# Fitting a nanobody to the loops of a TenI-like protein

A surface built largely from loops poses an awkward chemical problem. Its backbone groups and charged side chains already hydrogen-bond to water, so a binder must replace the bonds it displaces while covering whatever nonpolar surface lies between them. Here such a site, with adjoining stretches of helix and strand, belongs to a thiamine phosphate synthase/TenI domain-containing protein from a Gammaproteobacteria bacterium. The binder is a 113-residue nanobody.

Target sequence: MIRLIAIADLDFAESHDGWLSFISAVDAVGSGEVALQIRAHSLGEAEFEQAAAEARDVAKNTLLILNGSNWPTAERIATEFDYNGLHYPEHRISPGSNPGLARFAAVHSSEAAGRAEAAGIGSVIYSPVFDPSSGDGSGVGLGALARLCEATPLAVYALGGITGGRVGSCFAAGAAGVAVLGGLMRAVDPAQEVETLLAQ

Starting nanobody: QVQLQESGGGLVQAGGSLRLSCAASGNISSTYNMGWYRQAPGKEREFVAAILMLINTKYADSVKGRFTISRDNAKNTVYLQMNSLKPEDTAVYYCASYGPKYWGQGTQVTVSS

In silico complex, binder last:
Amino acid sequence: MIRLIAIADLDFAESHDGWLSFISAVDAVGSGEVALQIRAHSLGEAEFEQAAAEARDVAKNTLLILNGSNWPTAERIATEFDYNGLHYPEHRISPGSNPGLARFAAVHSSEAAGRAEAAGIGSVIYSPVFDPSSGDGSGVGLGALARLCEATPLAVYALGGITGGRVGSCFAAGAAGVAVLGGLMRAVDPAQEVETLLAQ
Amino acid sequence: QVQLQESGGGLVQAGGSLRLSCAASGNISSTYNMGWYRQAPGKEREFVAAILMLINTKYADSVKGRFTISRDNAKNTVYLQMNSLKPEDTAVYYCASYGPKYWGQGTQVTVSS
């Protein structure tokens, strides 16, 4: 069962090589409990396709989820490069055509989770649960997370402000797991941080 | 590289039940997405059910409510519980892994009327 989604965002990395090194570090300690989400929103479509291929080539042991937020062709790309899952932005929630791809959707409300369920999506990423470090708003809190987890049969992954001390609270609220971007990509030792988060 | 071994096929009367198993070995990450397909004589192979990312399930419309896919992660084995079987369920059932795709050799299910 996936308990941690490690978001590898090219736009968050210091360099393209740094991004690939992060993916490799997570892959080295990856198990059936970890998935990598490959995200590169700033790229053009051709470059995005190339980045997806590179990530697949680097990550051989870890479940891969393609973040298809900007690209209607993302299902083709995920299929072509043997990804395990595809992540949809909330506004592109739709039925998929490949029964071999697990589908994830970003949701910000229980209504959106309902639309994801109706579209046959099995997992949702609910954000932001905790206050973002940028100060651009406040998290919805553990109470809202718990209400969503109770209201939906879908697997719920909590995102936004997740630190090691908060992972246990997300599970207690009914989340299947957590998704982490900054806490992993900024970590001195990403592989060790993955292990620390999974030990919660 | 993945090896897939199906078992549990056989002859069953309509309305009966059967449980298929698919044991997977080899590269663990290649078995995270698995499914079942079937092929009746003279027909193309068709999707039956999938379990994806170890937990997310999907079913063909023709089997929803009658078939259940599940997984034992410790044994790296996927199951297909088939209830309320009909003669049109008669087929060779194939286990598959995704990303990249591998196939088992198939197991015959025959549902007599």

Every structure is a computed model, and every effect on binding is predicted from such models rather than measured. Numbering runs sequentially along each chain, not by an antibody scheme, and residues belong to the binder unless assigned to the target. Each mutant is made from the running best, initially the starting nanobody, and compared with it.

## CDR3 and the aromatic position of CDR1

The binder is changed by P100G, and a large impairment of binding is predicted. In CDR3, P100 rests against target D82, whereas the mutant has no reliably modelled position on the target. Glycine removes the ring and frees the backbone, either of which may be costly in this setting.

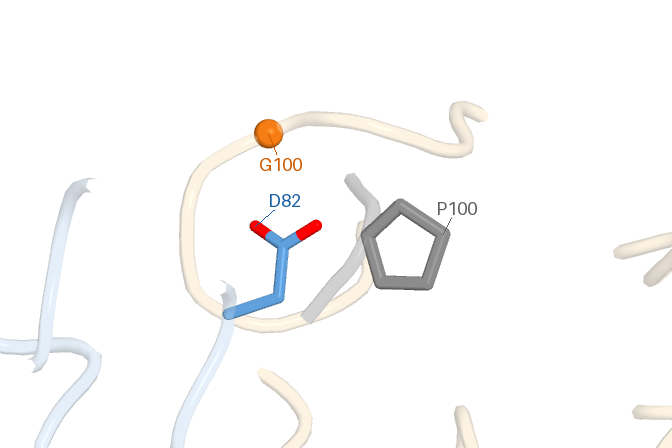
P100G is laid onto the earlier pose near target D82, with the old side chain gray, the new residue orange and the target blue. The close-ups each come from a single predicted structure, whose polar contacts are dashed; only those that persist from model to model count as bonds in the text.

With Y32F, the modelled hold on the target loosens. Y32 in CDR1 lies against target G32 and L63 and hydrogen-bonds to the backbone of that glycine. Phenylalanine keeps the ring but lacks the hydroxyl, so losing the bond is a plausible cause, although the mutant's pose is uncertain.

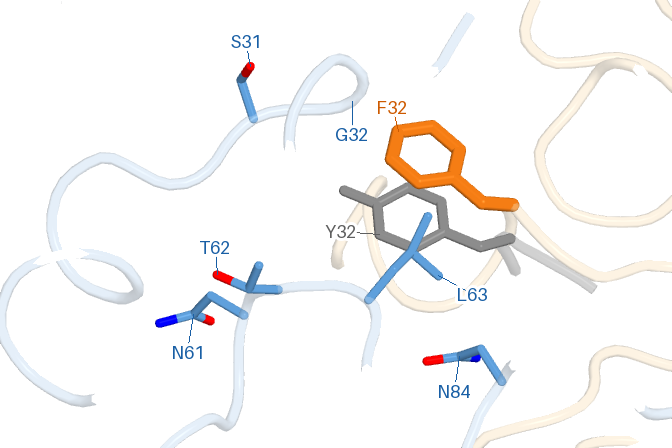
Y32F is shown with target G32, L63 and their neighbours.

With G99L in place, predicted binding is weaker than for the running best. G99 in CDR3 only grazes target R56 and D82. Leucine may crowd this charged spot or disfavor a bend that glycine allows, but there is no dependable pose to check.

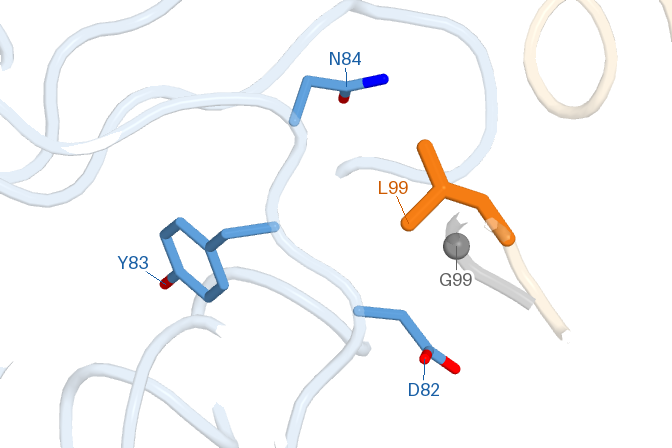
G99L is shown with target D82, Y83 and N84.

If the binder undergoes Y32F/L52Y/G99K, its complex is expected to form far less readily. Besides removing the hydroxyl and enlarging position 99, this puts a bulky ring in CDR2, where L52 fits against target G100 and A102. No clear binding arrangement emerges, and the replacements' shares of the loss cannot be separated.

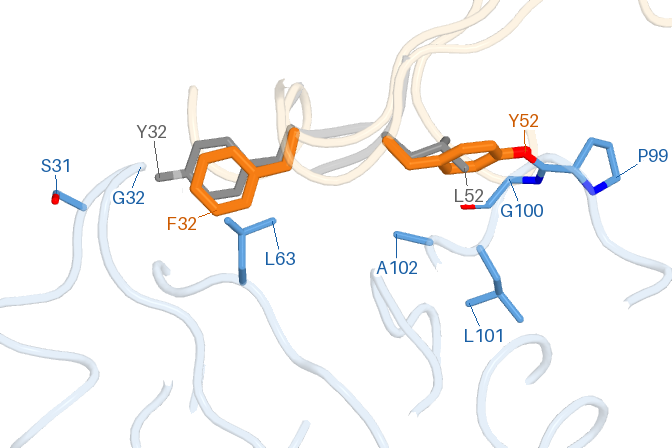
Y32F and L52Y are laid onto the earlier pose near target G32, L63, G100 and A102.

Y32Q is a predicted regression from the running best. Glutamine can form hydrogen bonds, but it probably covers target L63 less well than an aromatic ring does. Its actual contacts remain unresolved.

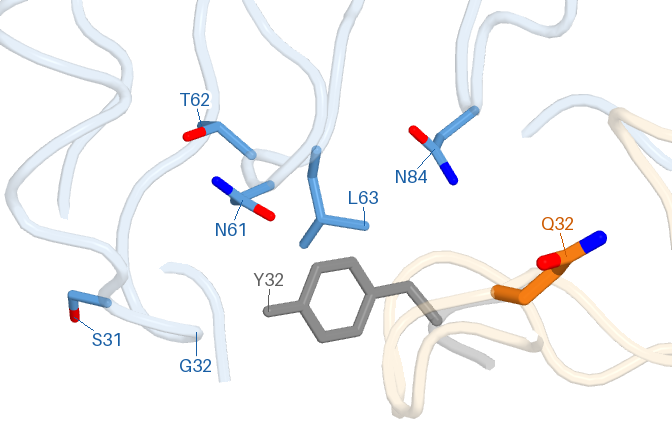
Y32Q is shown with target G32, L63 and N84.

## Target backbone and the hydrophobic patch under CDR2

The replacement S29A brings a large computed impairment. S29 in CDR1 hydrogen-bonds to the backbone of target K60 and leans on target N61. Alanine lacks only the hydroxyl, yet the mutant cannot be placed with confidence, suggesting that this small polar group helps locate the loop.

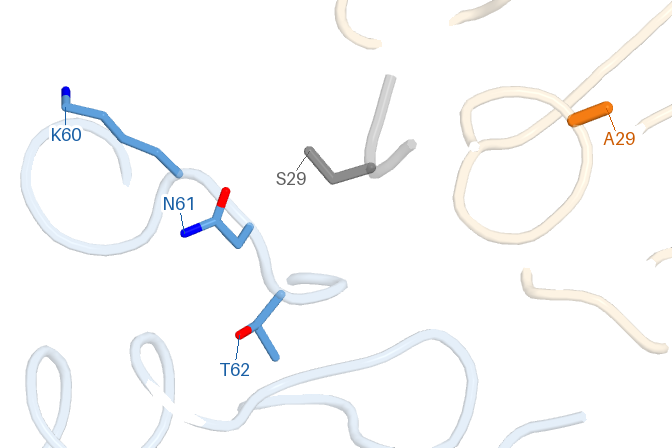
S29A is laid onto the earlier pose beside target K60, N61 and T62.

With N33R/L52I/K58W, the predicted hold loosens greatly. N33 in CDR1 bonds to the backbone of target N84 and G100, while K58 in CDR2 bonds to that of target L101. Tryptophan removes a positive charge near target R103, but any relief is apparently outweighed when both polar residues grow and L52 changes shape. Without a trustworthy pose, no single replacement can be blamed.

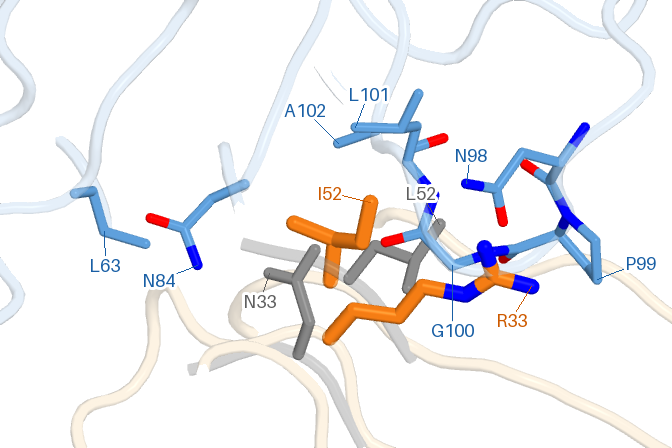
N33R and L52I are laid onto the earlier pose near target N84, G100 and A102.

With M53G in place, modelled binding is weaker than for the running best. M53 in CDR2 reaches across target I2, L63, I65, N84, A102 and F104, a mostly hydrophobic patch. Glycine would presumably leave it uncovered, though the new interface is ill defined.

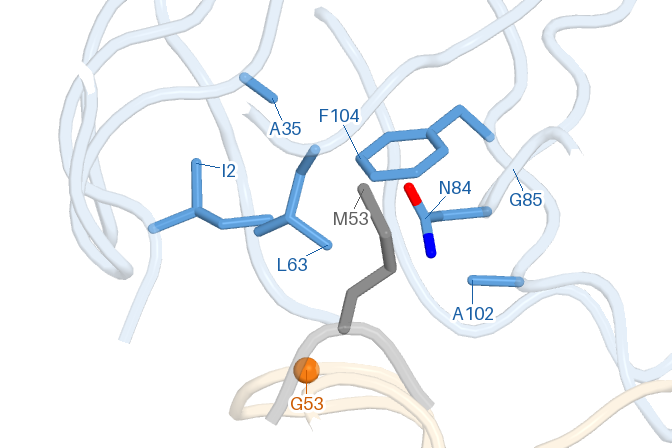
M53G is laid onto the earlier pose among target I2, L63, A102 and F104.

## Where CDR1 and CDR3 meet the target

If the binder undergoes I28T/Y32F/Y98G, its complex is expected to form far more readily. I28 has no steady contact, whereas T28 brushes target K60. F32 stays against target L63 but gives up tyrosine's contacts with target G32. In CDR3, the packing of Y98 against target G100 gives way to a light touch of G98 on target D82 and G100.

Unchanged residues also shift. S29 gains hydrogen bonds to target R56 and the backbone of target T62, plus a backbone-to-backbone bond with target K60. Packing is lost between S29 and target N61, M53 and target N84, and N56 and target G122. Since Y32F alone is unfavorable, the gain seems to depend on one or both companions, perhaps through a reseating of CDR1. All three replacements are carried forward in the new running best.

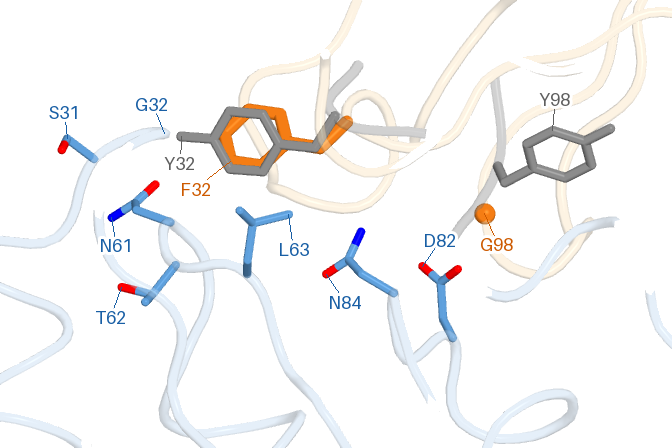
Y32F and Y98G are shown with target G32, L63, D82 and N84.

## CDR1 and CDR2 around target N84

S30N/F32S/L52N is a large predicted regression from the running best. S30 hydrogen-bonds to target D82, F32 covers target L63, and L52 lies along target G100, L101 and A102. Making both nonpolar residues polar while lengthening the serine could disturb all these contacts, and the model settles on no convincing complex.

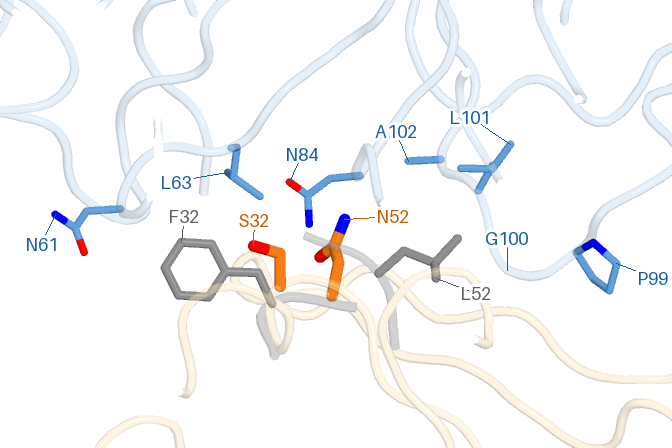
L52N and F32S are laid onto the earlier pose near target L63, G100, L101 and A102.

The binder is changed by N33T, and the computed result is a severe impairment. N33 now bonds to the side chain of target N84 as well as the backbone of target N84 and G100. The mutant's placement is uncertain, but the shorter, branched threonine probably cannot span these partners as an amide does.

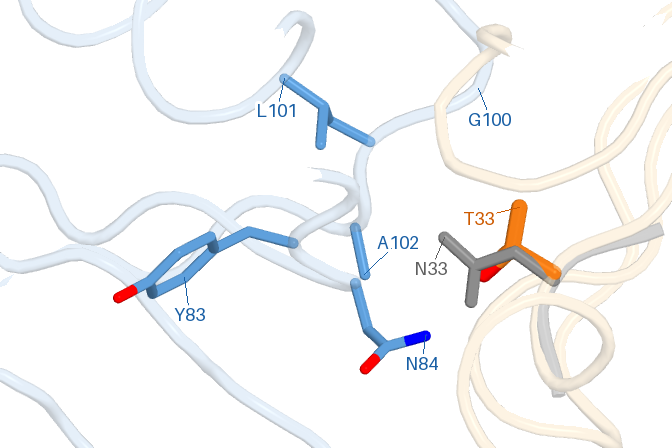
N33T is shown with target N84, G100 and adjacent residues.

With S29G/N33T/K101R, the modelled hold loosens sharply. This removes the serine hydroxyl near target R56 and T62, loses the asparagine amide, and alters the CDR3 lysine resting on target D82. No reliable pose results. N33T is very damaging by itself, so the mutant says little about the other two replacements.

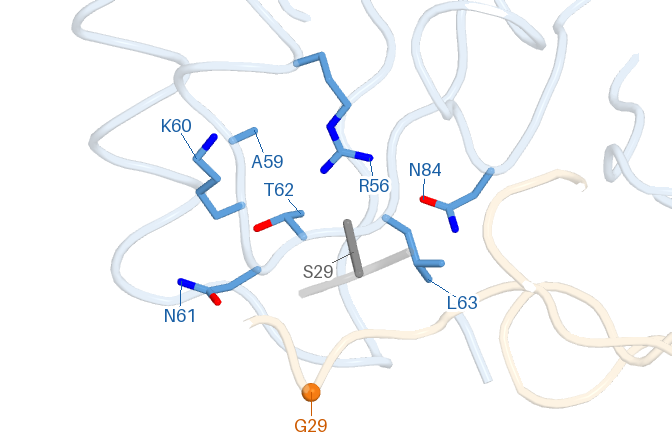
S29G is laid onto the earlier pose near target R56, K60, T62 and N84.

With L52G in place, predicted binding is much weaker than for the running best. Nothing remains of the side chain that covers target G100, L101 and A102. Although the new geometry is unresolved, this single replacement suggests that the leucine's packing is a major support.

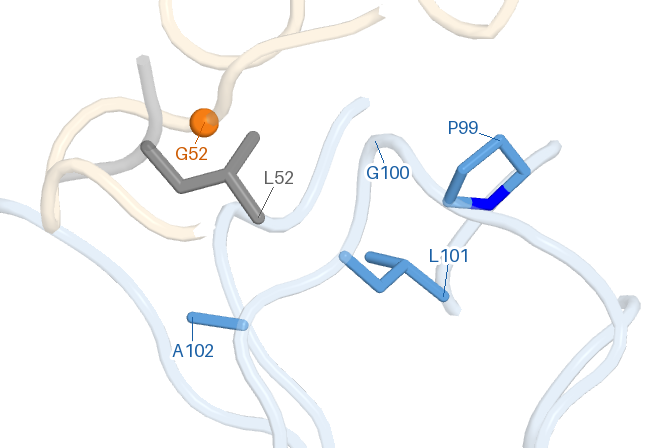
L52G is shown with target P99, G100, L101 and A102.

If the binder undergoes S30K/N33L/I55M, its complex is expected to form much less readily. Lysine could in principle pair with target D82, but it is far longer than the serine bonded there. Leucine approximates the size of N33 without its hydrogen-bonding amide, and I55 in CDR2 only skims target M1. Losing the amide is a reasonable suspect, but the replacements come together and yield no firm pose.

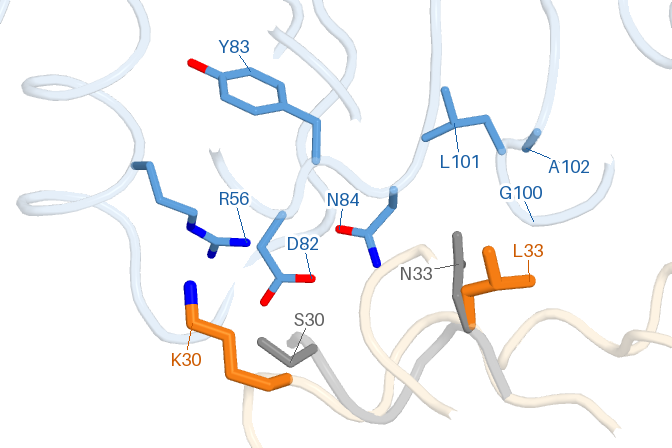
N33L and S30K are laid onto the earlier pose near target D82, N84 and G100.

F32M gives essentially no predicted change from the running best. Methionine leaves target L63 and only brushes target N84. Meanwhile T31 takes up packing on target L63 and bonds through its backbone to target N84, which M53 also contacts again. These gains may offset the loss of the S29 bonds to target R56, K60 and T62. The running best keeps F32.

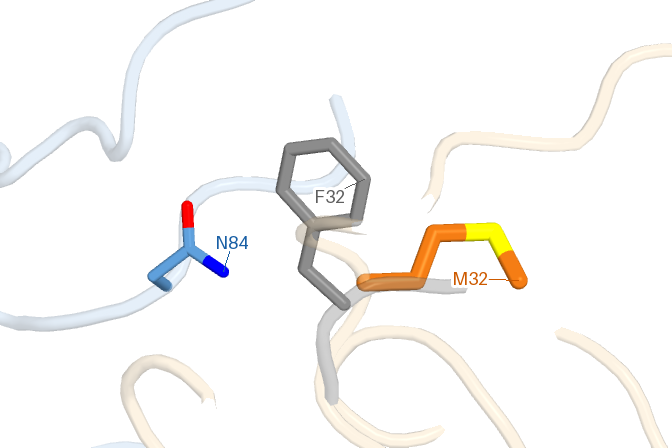
F32M is shown near target N84, with the old binder laid onto the new pose.

## CDR3 beside the target's acidic edge

The binder is changed by P100G, and enhanced binding is predicted. In this running best the proline no longer rests on target D82 and merely grazes target N98. Glycine makes no steady contact itself, but K101 gains a hydrogen bond to the backbone of target E80, Y102 settles against target D82, and S29 regains target N61.

The same replacement is very unfavorable in the starting nanobody. A likely explanation is that, with the proline now contributing little contact, a more flexible loop lets its neighbours approach the target. P100G is carried forward.

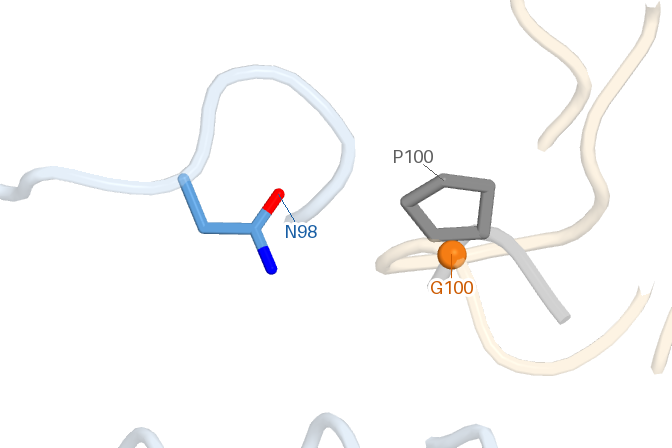
P100G is shown with target N98.

## The interface as a whole

The best design overall carries I28T/Y32F/Y98G/P100G. Its interface is modelled with confidence, and it is predicted to bind far better than the starting nanobody.

Final nanobody: QVQLQESGGGLVQAGGSLRLSCAASGNTSSTFNMGWYRQAPGKEREFVAAILMLINTKYADSVKGRFTISRDNAKNTVYLQMNSLKPEDTAVYYCASGGGKYWGQGTQVTVSS

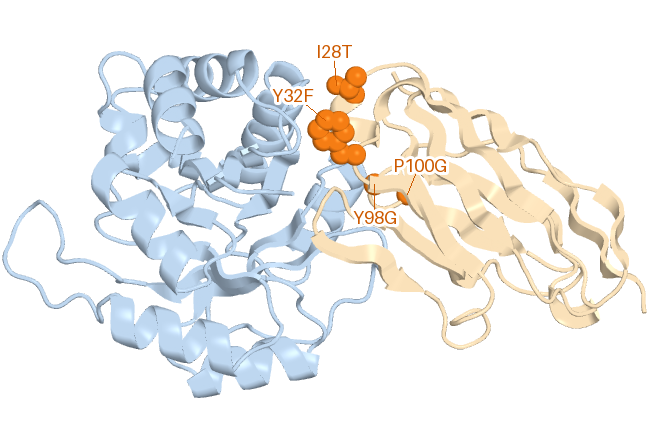
The final complex shows the target in pale blue and the binder in pale orange, with side chains that differ from the start as orange spheres.

The predictions favor compact polar side chains where CDR1 meets target backbone: serine at 29, beside target K60 to T62, and asparagine at 33, bridging target N84 and G100. Around them they favor nonpolar cover, with L52 on target G100 and A102 and M53 on target L63. Position 32 depends on context. Tyrosine does better than phenylalanine or glutamine at the start, while phenylalanine and methionine serve about equally alongside T28 and G98.

In CDR3, the favored design has glycines at 98 through 100, with K101 and Y102 against target D82, although glycine at 100 helps only after the other retained replacements. The predictions argue against removing the hydroxyl at 29 or the amide at 33, stripping the side chains at 52 or 53, and, at least in the starting loop, putting leucine at 99.